# Designing a minibinder for an immunity protein 35 domain

The target is an immunity protein 35 domain-containing protein from Stappiaceae, possibly just one domain of it.

Target sequence: MVLISTDEARSIAQQQIDRWNLEHRLQAERLDINWIEISLYQAPIAEGSYGWVFAYQSVDYLKSGHFSDMLAGNAPLLVERTSGKLITLGTAYSVETYIENLEKRGDPYSFDDSAS

Starting binder: DREELRERVEAYVFAQFPGGEIYLGEAQLALFVRLVESRFGVEISLEEIEETVREYIEENDLDEDDYFDEDERLIRLRREGWAEVMARLVLRK

Co-folded model of the target and the binder:
Amino acid sequence: MVLISTDEARSIAQQQIDRWNLEHRLQAERLDINWIEISLYQAPIAEGSYGWVFAYQSVDYLKSGHFSDMLAGNAPLLVERTSGKLITLGTAYSVETYIENLEKRGDPYSFDDSAS
Amino acid sequence: DREELRERVEAYVFAQFPGGEIYLGEAQLALFVRLVESRFGVEISLEEIEETVREYIEENDLDEDDYFDEDERLIRLRREGWAEVMARLVLRK
């Protein structure tokens, strides 16, 4: 049995954020530009039997509130409760839609092809 | 320098999509375009985006049906494609 805690789930999401920030920083250093740092929100934006969903945003936006500092492609991270598997959701649909797909069809990106 | 500008645009786009996912929302596309406009001081129309995406598809011998979803009103382009498309658009200005 693999049942993880909220703290463990956040740590898994944070590790992904750290990997992305490293990638962003290394590329920015190579290009001699300012890097875009991203930061995980403190609390998950959704939680249920499936696990947790964590959101993130650019540090600059969290400080400034200016739209020009926003990220548009900051798809939330889902961590599965039973496995600790991390899945990046999309930005095209609501979080609820991706969760419904996951719970009903085993994959956040598995949509109902029928007229349902 | 044009090559430096291209690389800056590509780095910005990559940072916009950390997970490398397909960008699928009409509203999110509009926001993304506005962010690119603001960051690089350019104006980009939806017509220019669609034209440039089609150029990218054609030049790479890709299937348009894999990239446009009329039922969902989506453009399915990975961040590598968005990076190239946006770099072309910014450099043309």
């Amino acid at each position: 049995m693999v049942l993880i805690s909220t703290d463990e789930a956040r740590s898994i999401a944070q590790q992904q954020i750290d990997r992305w920030n490293l990638e962003h920083r290394l590329q920015a250093e190579r290009l001699d530009i300012n890097w875009i740092e991203i930061s995980l929100y403190q609390a998950p934006i959704a939680e249920g039997s499936y696990g947790w969903v964590f959101a993130y945003q650019s540090v600059d936006y969290l400080k400034s509130g200016h739209f020009s500092d926003m990220l548009a492609g900051n798809a939330p991270l889902l961590v599965e409760r039973t496995s600790g598997k991390l899945i990046t959701l999309g930005t095209a649909y609501s979080v609820e839609t991706y969760i419904e797909n996951l719970e009903k069809r085993g994959d956040p990106y598995s949509f109902d092809d029928s007229a349902s | 320098d044009r090559e430096e500008l291209r690389e800056r645009v590509e780095a910005y786009v990559f940072a916009q999509f950390p997970g490398g996912e397909i960008y699928l929302g009409e509203a999110q596309l509009a926001l993304f375009v506005r962010l690119v406009e603001s960051r690089f001081g350019v104006e980009i129309s939806l017509e220019e985006i669609e034209e440039t995406v089609r150029e990218y598809i054609e030049e790479n011998d890709l299937d348009e049906d894999d990239y446009f979803d009329e039922d969902e009103r989506l453009i399915r382009l990975r961040r590598e494609g968005w990076a190239e498309v946006m770099a072309r658009l910014v450099l043309r200005k």

All structures and changes in binding described here are computed predictions, not measurements.

## The first helix and the loop beyond it

Q: Step 1 makes F17M/P18E/L24F. Binder Phe17 rests on target Gly73, Pro18 meets target Trp20 and Tyr56, and Leu24 grazes target Ala92. What happens?

A: Computed binding goes down, so the start remains the working design. Glu18 hydrogen-bonds to target Trp20 and His24, while Phe24 reaches Gly73. Glu18 also leaves Tyr56 and approaches the like-charged target Glu23, which may outweigh those gains.

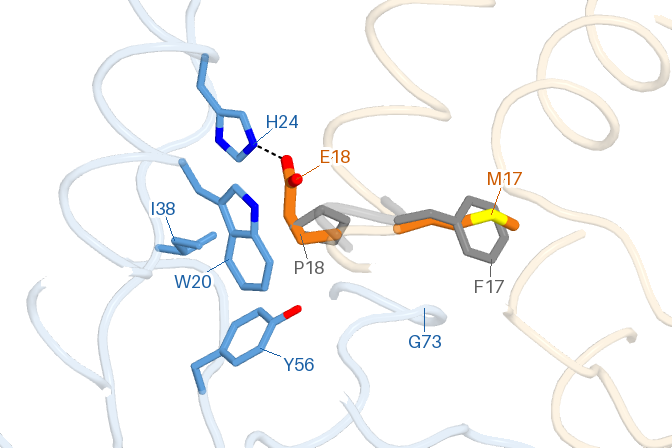
P18E and F17M near target Trp20, His24 and Gly73, with old side chains gray, new ones orange and target residues blue. Throughout, dashed lines are the polar contacts of just the one model drawn; some don't hold up in repeat predictions, and the text doesn't count them.

Q: Step 2 tries A15S/F32Q. Binder Ala15 sits against target Ile36, and Phe32 brushes target Ala72. How does the design fare?

A: Predicted affinity decreases sharply. Gln32 contacts Ala72, but Ser15 only skims Ile36. Both mutations put polar groups beside nonpolar surface, a plausible cost.

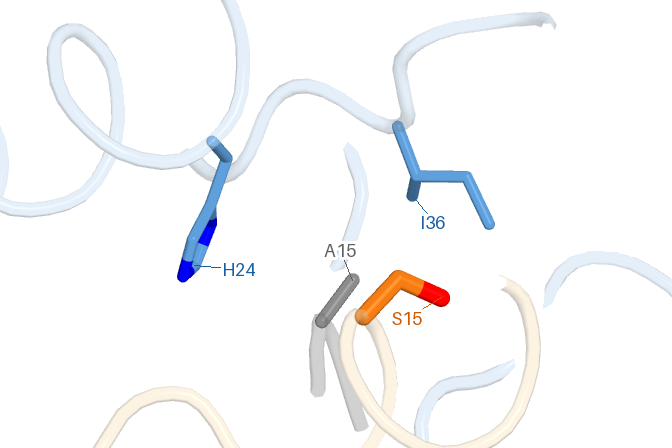
A15S beside target His24 and Ile36.

Q: Step 3 combines E7N/P18E/R34A/E72Y. These binder positions touch, in order, target Leu31, Trp20 and Tyr56, Phe67, and, faintly, Tyr93. What is predicted?

A: The combination is strongly disfavored by the calculation. The binder cannot be placed reliably, so there are no contacts to explain the result.

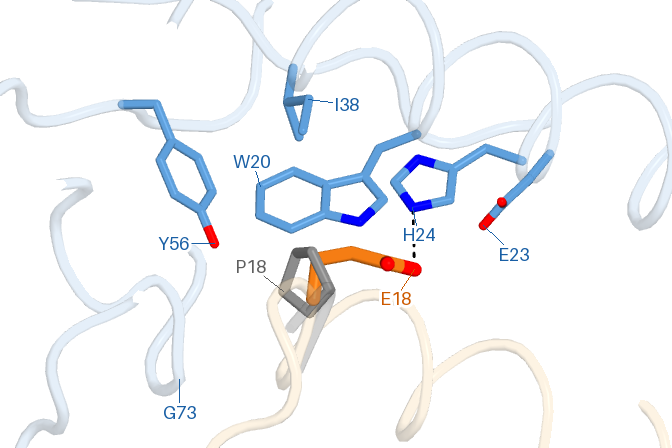
P18E with target Trp20, Glu23, His24 and Tyr56.

Q: Step 4 makes F14L/F17D. Binder Phe14 lightly touches target His24, and Phe17 lies on target Gly73. Which way does binding move?

A: Computed binding goes far down. Leu14 has no lasting contact, and binder Gln16 loses side-chain hydrogen bonds to the target's Met70 and Gly73 backbone. Asp17 stays on Gly73, where a charge is probably costly to shield from water.

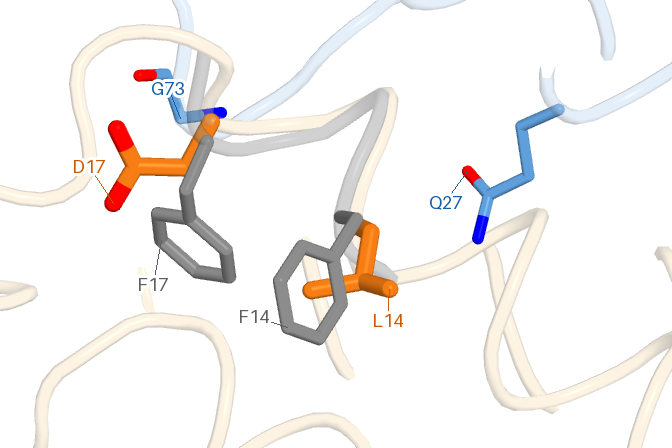
F17D and F14L with target Gln27 and Gly73.

Q: Step 5 tries A15M/F17A/E21I. Binder Ala15 contacts target Ile36, Phe17 contacts target Gly73, and Glu21 skims a patch including target Gly90 and Tyr109. What follows?

A: Predicted affinity increases, and this becomes the working design. Met15 spans target His24, Trp35 and Ile36, Ala17 keeps the Gly73 contact, and Ile21 stays peripheral. Methionine's flexible, nonpolar chain plausibly fills space that alanine left empty, though the three mutations share the credit.

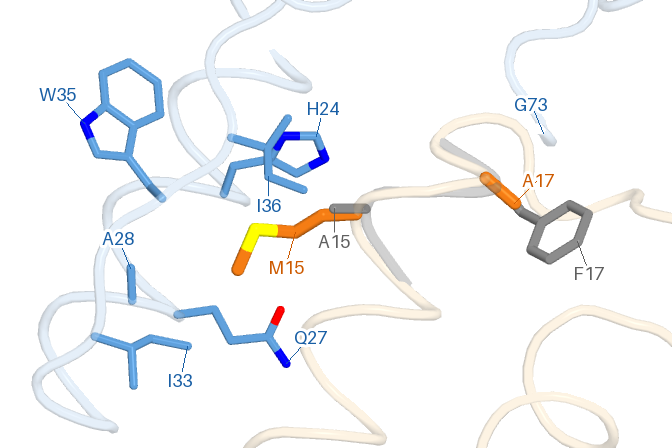
A15M and F17A among target His24, Trp35, Ile36 and Gly73.

## The loop, the first strand and the helices beside them

Q: Step 6 makes E7A/P18K/Y23L/L74N. Binder Glu7 touches target Leu31, Pro18 target Trp20 and Tyr56, and Leu74 target Ala92, while Tyr23's backbone bonds to target Thr91. What happens?

A: Computed binding goes down steeply. Ala7 and Leu23 preserve the old contacts, and Lys18 adds bonds to target His24 and Gly73, but Asn74 leaves Ala92. Losing that packing and proline's rigidity may both matter.

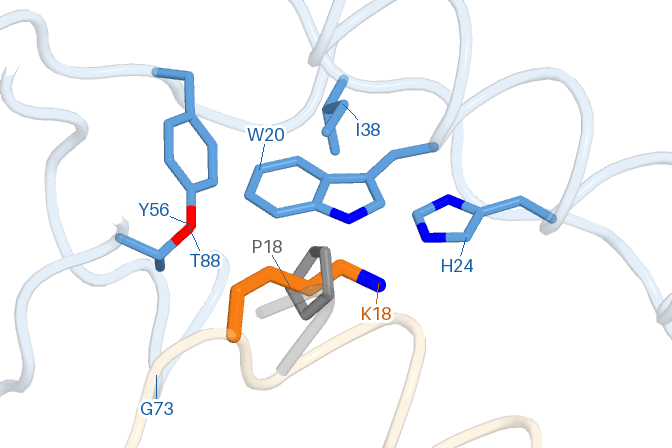
P18K near target Trp20, His24, Tyr56 and Gly73.

Q: Step 7 tries M15F/P18F/Y23E. Binder Met15 lies on target His24, Trp35 and Ile36, Pro18 on target Trp20 and Tyr56, and Tyr23's backbone bonds to target Thr91. What is the outcome?

A: Predicted affinity decreases greatly. Both phenylalanines reach more of the target and Glu23 keeps the backbone bond, yet binder Ala17 comes off target Gly73. A bulky ring at 18 may distort the loop.

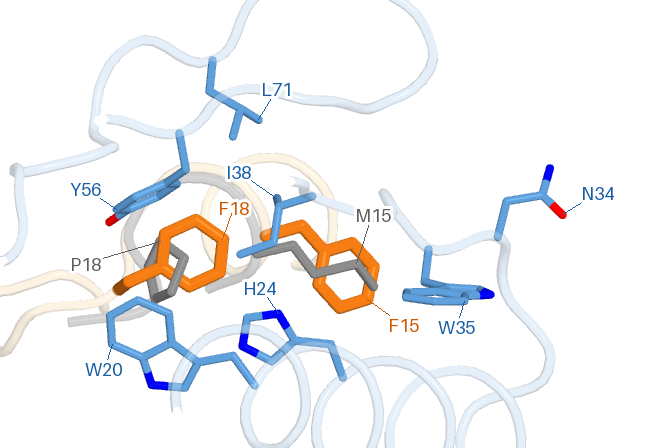
M15F and P18F with target Trp20, His24, Trp35 and Tyr56.

Q: Step 8 combines L24E/L35P/S38E. Binder Leu35 nestles among target Phe67, Ser68, Met70 and Ala72, while Leu24 and Ser38 graze target Thr91 and Ser68, respectively. How does it fare?

A: It is disfavored by the calculation. None of the new residues holds a contact. Proline removes leucine's nonpolar reach and probably disturbs the second helix, since it cannot donate a backbone hydrogen bond.

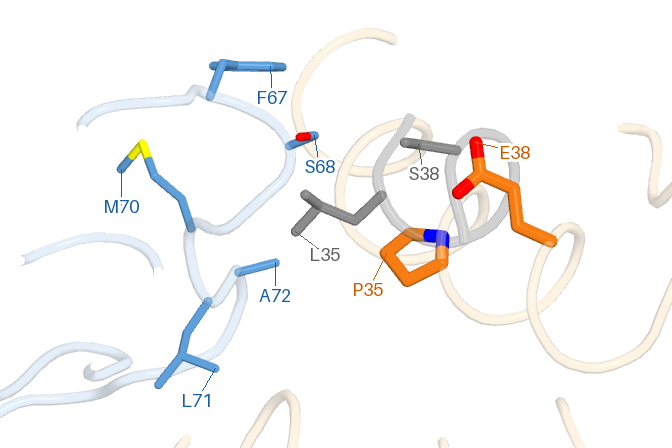
L35P and S38E facing target Phe67, Ser68, Met70 and Ala72.

Q: Step 9 makes Q16T/P18G. Binder Gln16 touches target Leu71 and hydrogen-bonds to the backbone around it, and Pro18 meets target Trp20 and Tyr56. What is predicted?

A: Computed binding goes down by a wide margin. Thr16 keeps Leu71 but lacks glutamine's side-chain bonds. Gly18 loses Trp20 and hardly reaches Tyr56, likely leaving the loop both looser and less well packed.

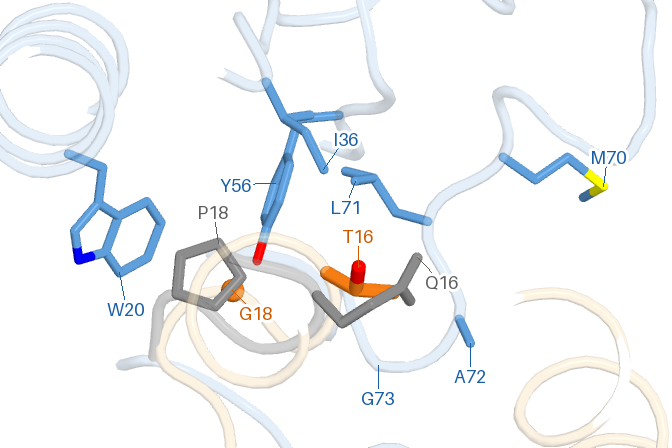
Q16T and P18G with target Trp20, Tyr56, Leu71 and Ala72.

Q: Step 10 tries E7Q/Y23H/L35M/E72L. Binder Glu7 touches target Leu31, Tyr23 bonds to target Thr91, Leu35 covers target Phe67, Ser68, Met70 and Ala72, and Glu72 brushes target Tyr93. What results?

A: Predicted affinity decreases. Gln7 and His23 retain the old contacts and Leu72 settles on Tyr93, but Met35 holds only Met70. Leucine's branched shape seems to suit this patch better.

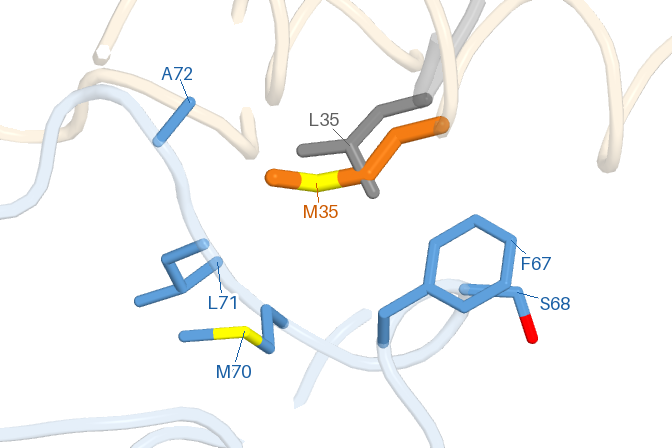
L35M beside target Phe67, Ser68, Met70 and Ala72.

Q: Step 11 makes E7H/M15F/R34M. Binder Glu7 contacts target Leu31, Met15 target His24, Trp35 and Ile36, and Arg34 target Phe67. What happens?

A: Computed binding is about unchanged, and the design from step 5 stays. His7 loosens from Leu31, Phe15 adds target Ile33, and Met34 keeps Phe67. Phenylalanine thus appears tolerable at 15, suggesting that its partners caused the drop in step 7.

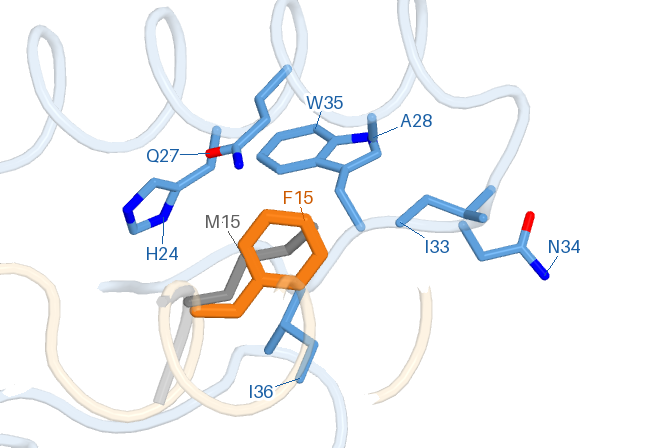
M15F among target His24, Ile33, Trp35 and Ile36.

Q: Step 12 combines Q16L/G20P/Y23D/E72R. Binder Gln16 bonds to the target backbone at Met70, Ala72 and Gly73, Gly20 has no steady partner, Tyr23 bonds to target Thr91, and Glu72 grazes target Tyr93. What follows?

A: The set is favored by the calculation and becomes the working design. Asp23 keeps the backbone bond, hydrogen-bonds to target Tyr98 and touches target Ala92 and Tyr109. Pro20 rests on target Thr88, while Leu16 and Arg72 make only light contact. A new polar anchor and a stiffer loop may more than repay glutamine's lost bonds.

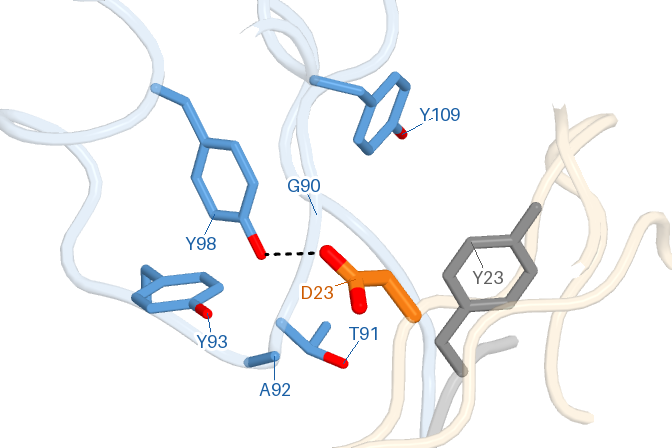
Y23D with target Thr91, Ala92, Tyr98 and Tyr109.

## Around target Gly73, Ile36 and Tyr98

Q: Step 13 tries A17N/I21V. Binder Ala17 lies on target Gly73 and Ile21 on target Tyr109. Which way does binding move?

A: Predicted affinity decreases sharply. Val21 still touches Tyr109, while Asn17 trades Gly73 for a bond to the target's Ala72 backbone. Binder Phe32 and Arg76 lose contacts too, so a polar residue at 17 may shift the fit.

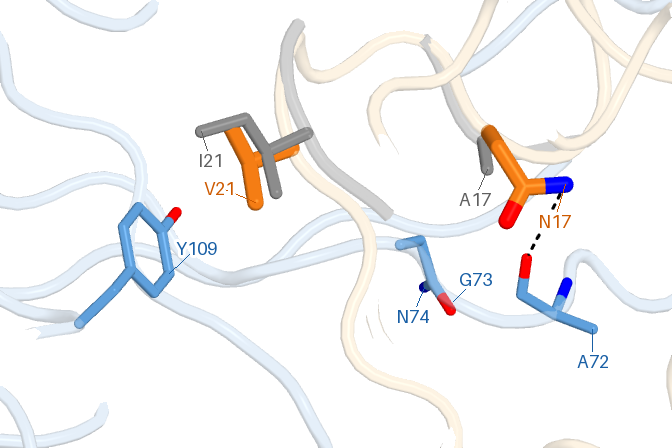
A17N and I21V near target Ala72, Gly73 and Tyr109.

Q: Step 14 makes Y12V/E50F. Binder Tyr12 leans on target Ile36, and Glu50 has no steady target contact. What is the outcome?

A: Computed binding goes up, giving a new working design. Val12 merely brushes target Ile33, Phe50 makes no lasting contact, and binder Leu35 gains target Leu71. Binder Asp65 also nears the like-charged target Asp107. These contacts do not clearly explain the gain.

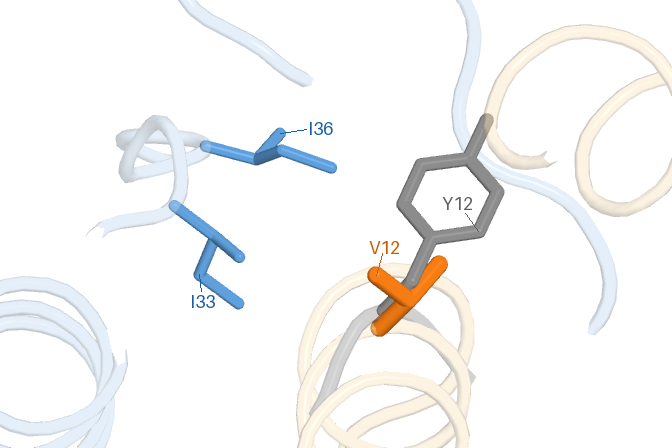
Y12V beside target Ile33 and Ile36.

Q: Step 15 tries P18F/P20G/D23Y/R72E. Binder Pro18 meets target Trp20 and Tyr56, Pro20 target Thr88, and Arg72, faintly, target Tyr93, while Asp23 bonds to target Thr91, Ala92 and Tyr98. What happens?

A: The calculation strongly disfavors it. Phe18 spreads widely, but Gly20 nearly leaves Thr88, Tyr23 loses the Tyr98 bond and Glu72 loses contact. Removing both prolines probably relaxes the loop, and binder Ala17 and Gln28 let go of target Gly73.

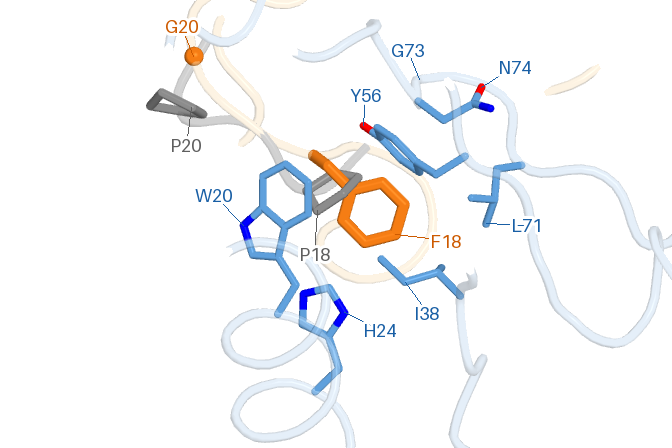
P18F and P20G with target Trp20, His24, Tyr56 and Leu71.

Q: Step 16 makes E7V/M15Y/R76L. Binder Glu7 touches target Leu31 and now forms a salt bridge with target Arg30, Met15 contacts target His24, Ile33, Trp35 and Ile36, and Arg76 contacts target Tyr109. What is predicted?

A: Computed binding goes far down. Leu76 keeps Tyr109 and Tyr15 bonds to the target's His24 and Ala28 backbone, but Val7 cannot form the salt bridge. Binder Asp23 also loses its backbone pairing with target Thr91 and Ala92, perhaps because the larger residue at 15 shifts the binder.

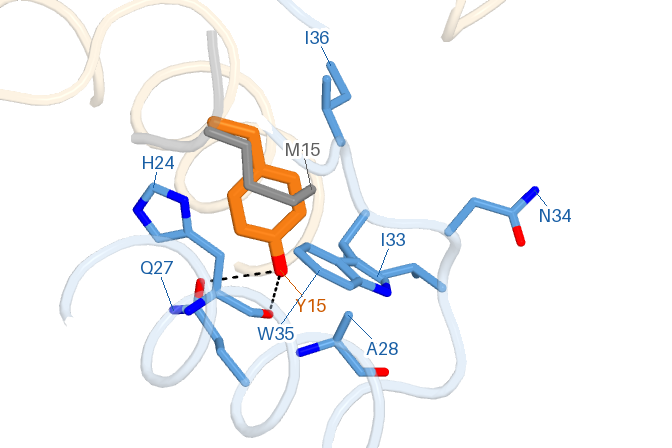
M15Y among target His24, Ala28, Ile33, Trp35 and Ile36.

Q: Step 17 combines A11L/P18W/F32W. Binder Ala11 skims target Gln27, Leu31 and Ile33, Pro18 meets target Trp20 and Tyr56, and Phe32 meets target Ala72. How does it fare?

A: Predicted affinity decreases greatly, and no reliable binding arrangement emerges. All three side chains grow, so crowding is possible, but there are no contacts to confirm it.

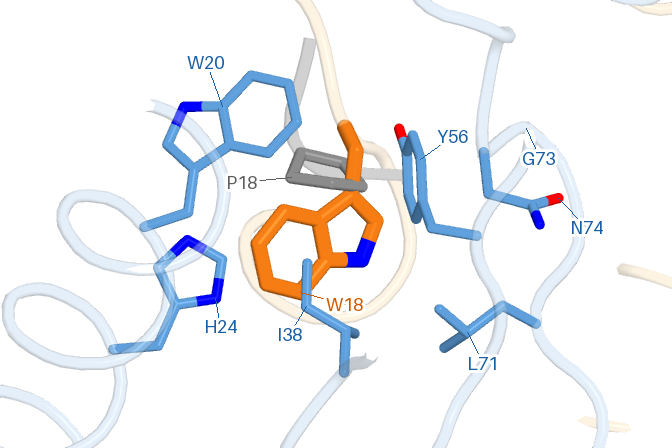
P18W near target Trp20, His24 and Tyr56.

Q: Step 18 tries L16Q/D23Y. Binder Leu16 now rests on target Ile36, and Asp23 bonds to target Thr91, Ala92 and Tyr98. What results?

A: The pair is heavily disfavored by the calculation. Gln16 moves to target Leu71 and Ala72. Tyr23 keeps the backbone pairing but touches Tyr98 without hydrogen-bonding, and binder Pro20 and Ile21 lose their contacts. This suggests Leu16, Asp23 or both contributed in step 12.

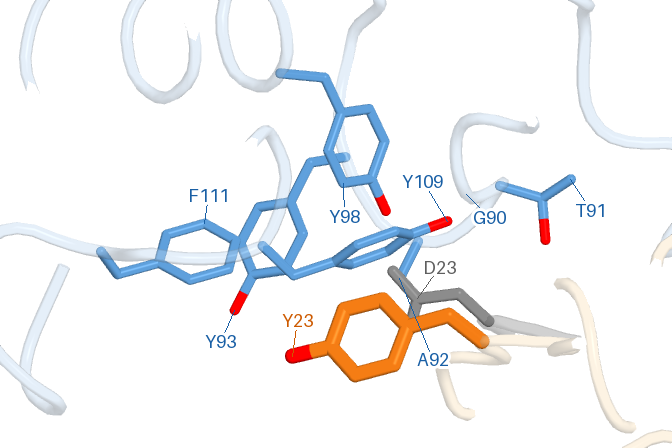
D23Y with target Thr91, Ala92, Tyr93 and Tyr98.

Q: Step 19 makes E7W/M15W/G25I/L74F. Binder Glu7 meets target Arg30 and Leu31, Met15 target His24, Ile33, Trp35 and Ile36, and Gly25 and Leu74 graze the target around Ala92. What happens?

A: Computed binding goes down steeply. Trp15 adds a bond to target Gln27, and Ile25 and Phe74 press on Ala92. However, the Arg30 salt bridge and binder Asp23's backbone pairing disappear, suggesting that the added bulk displaces useful contacts.

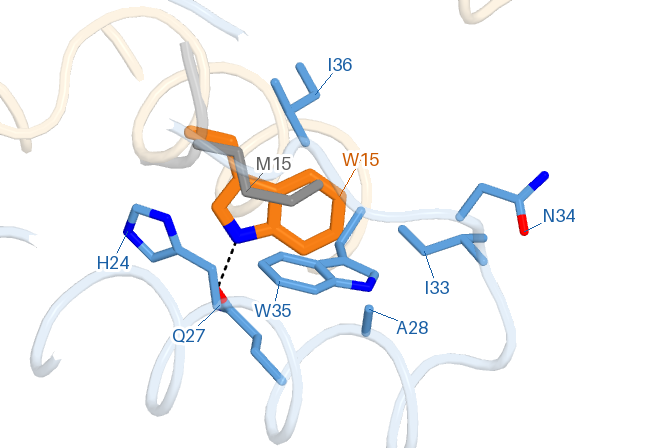
M15W among target His24, Gln27, Trp35 and Ile36.

## What the target wants

The best design is that of step 14, carrying A15M/F17A/E21I, Q16L/G20P/Y23D/E72R and Y12V/E50F. Its predicted affinity is far above that of the start, and its interface is modelled with confidence.

Final binder: DREELRERVEAVVFMLAPGPIIDLGEAQLALFVRLVESRFGVEISLEEIFETVREYIEENDLDEDDYFDEDRRLIRLRREGWAEVMARLVLRK

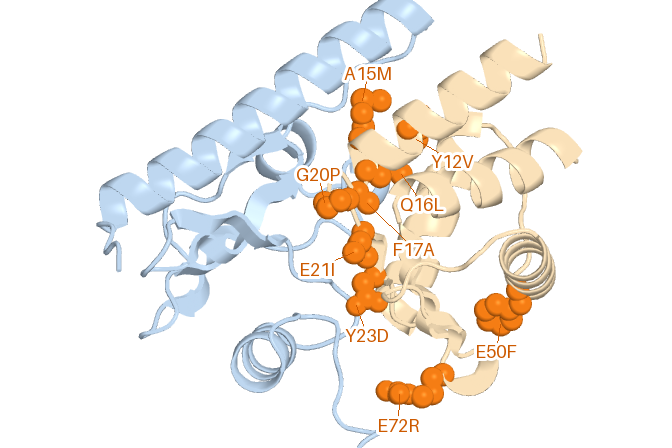
The whole final complex, target pale blue and binder pale orange, with side chains that differ from the start as orange spheres.

Because every step changed several residues, preferences at individual positions are inferences. On the binder's first helix, the predictions favor a flexible nonpolar residue at 15 against target His24, Ile33, Trp35 and Ile36, with methionine preferred and phenylalanine apparently tolerated. Leu16 also covers Ile36, and Glu7 pairs with target Arg30.

In the loop, they favor small, nonpolar Ala17 on target Gly73, Pro18 against target Trp20 and Tyr56, and Pro20 on target Thr88. On the first strand, they favor Ile21 against target Tyr109 and a short hydrogen-bond acceptor, Asp23, facing target Tyr98 while its backbone pairs with target Thr91 and Ala92. The second helix contributes Gln28, bonded to Gly73, and nonpolar Phe32 and Leu35 along target Ser68 to Ala72.

The predictions argue against replacing Pro18 or Leu35, placing polar residues at 17, or putting serine, tyrosine or tryptophan at 15. Extra bulk often adds contacts here while computed binding falls, so it is best avoided where it could disturb the loop or the strand pairing.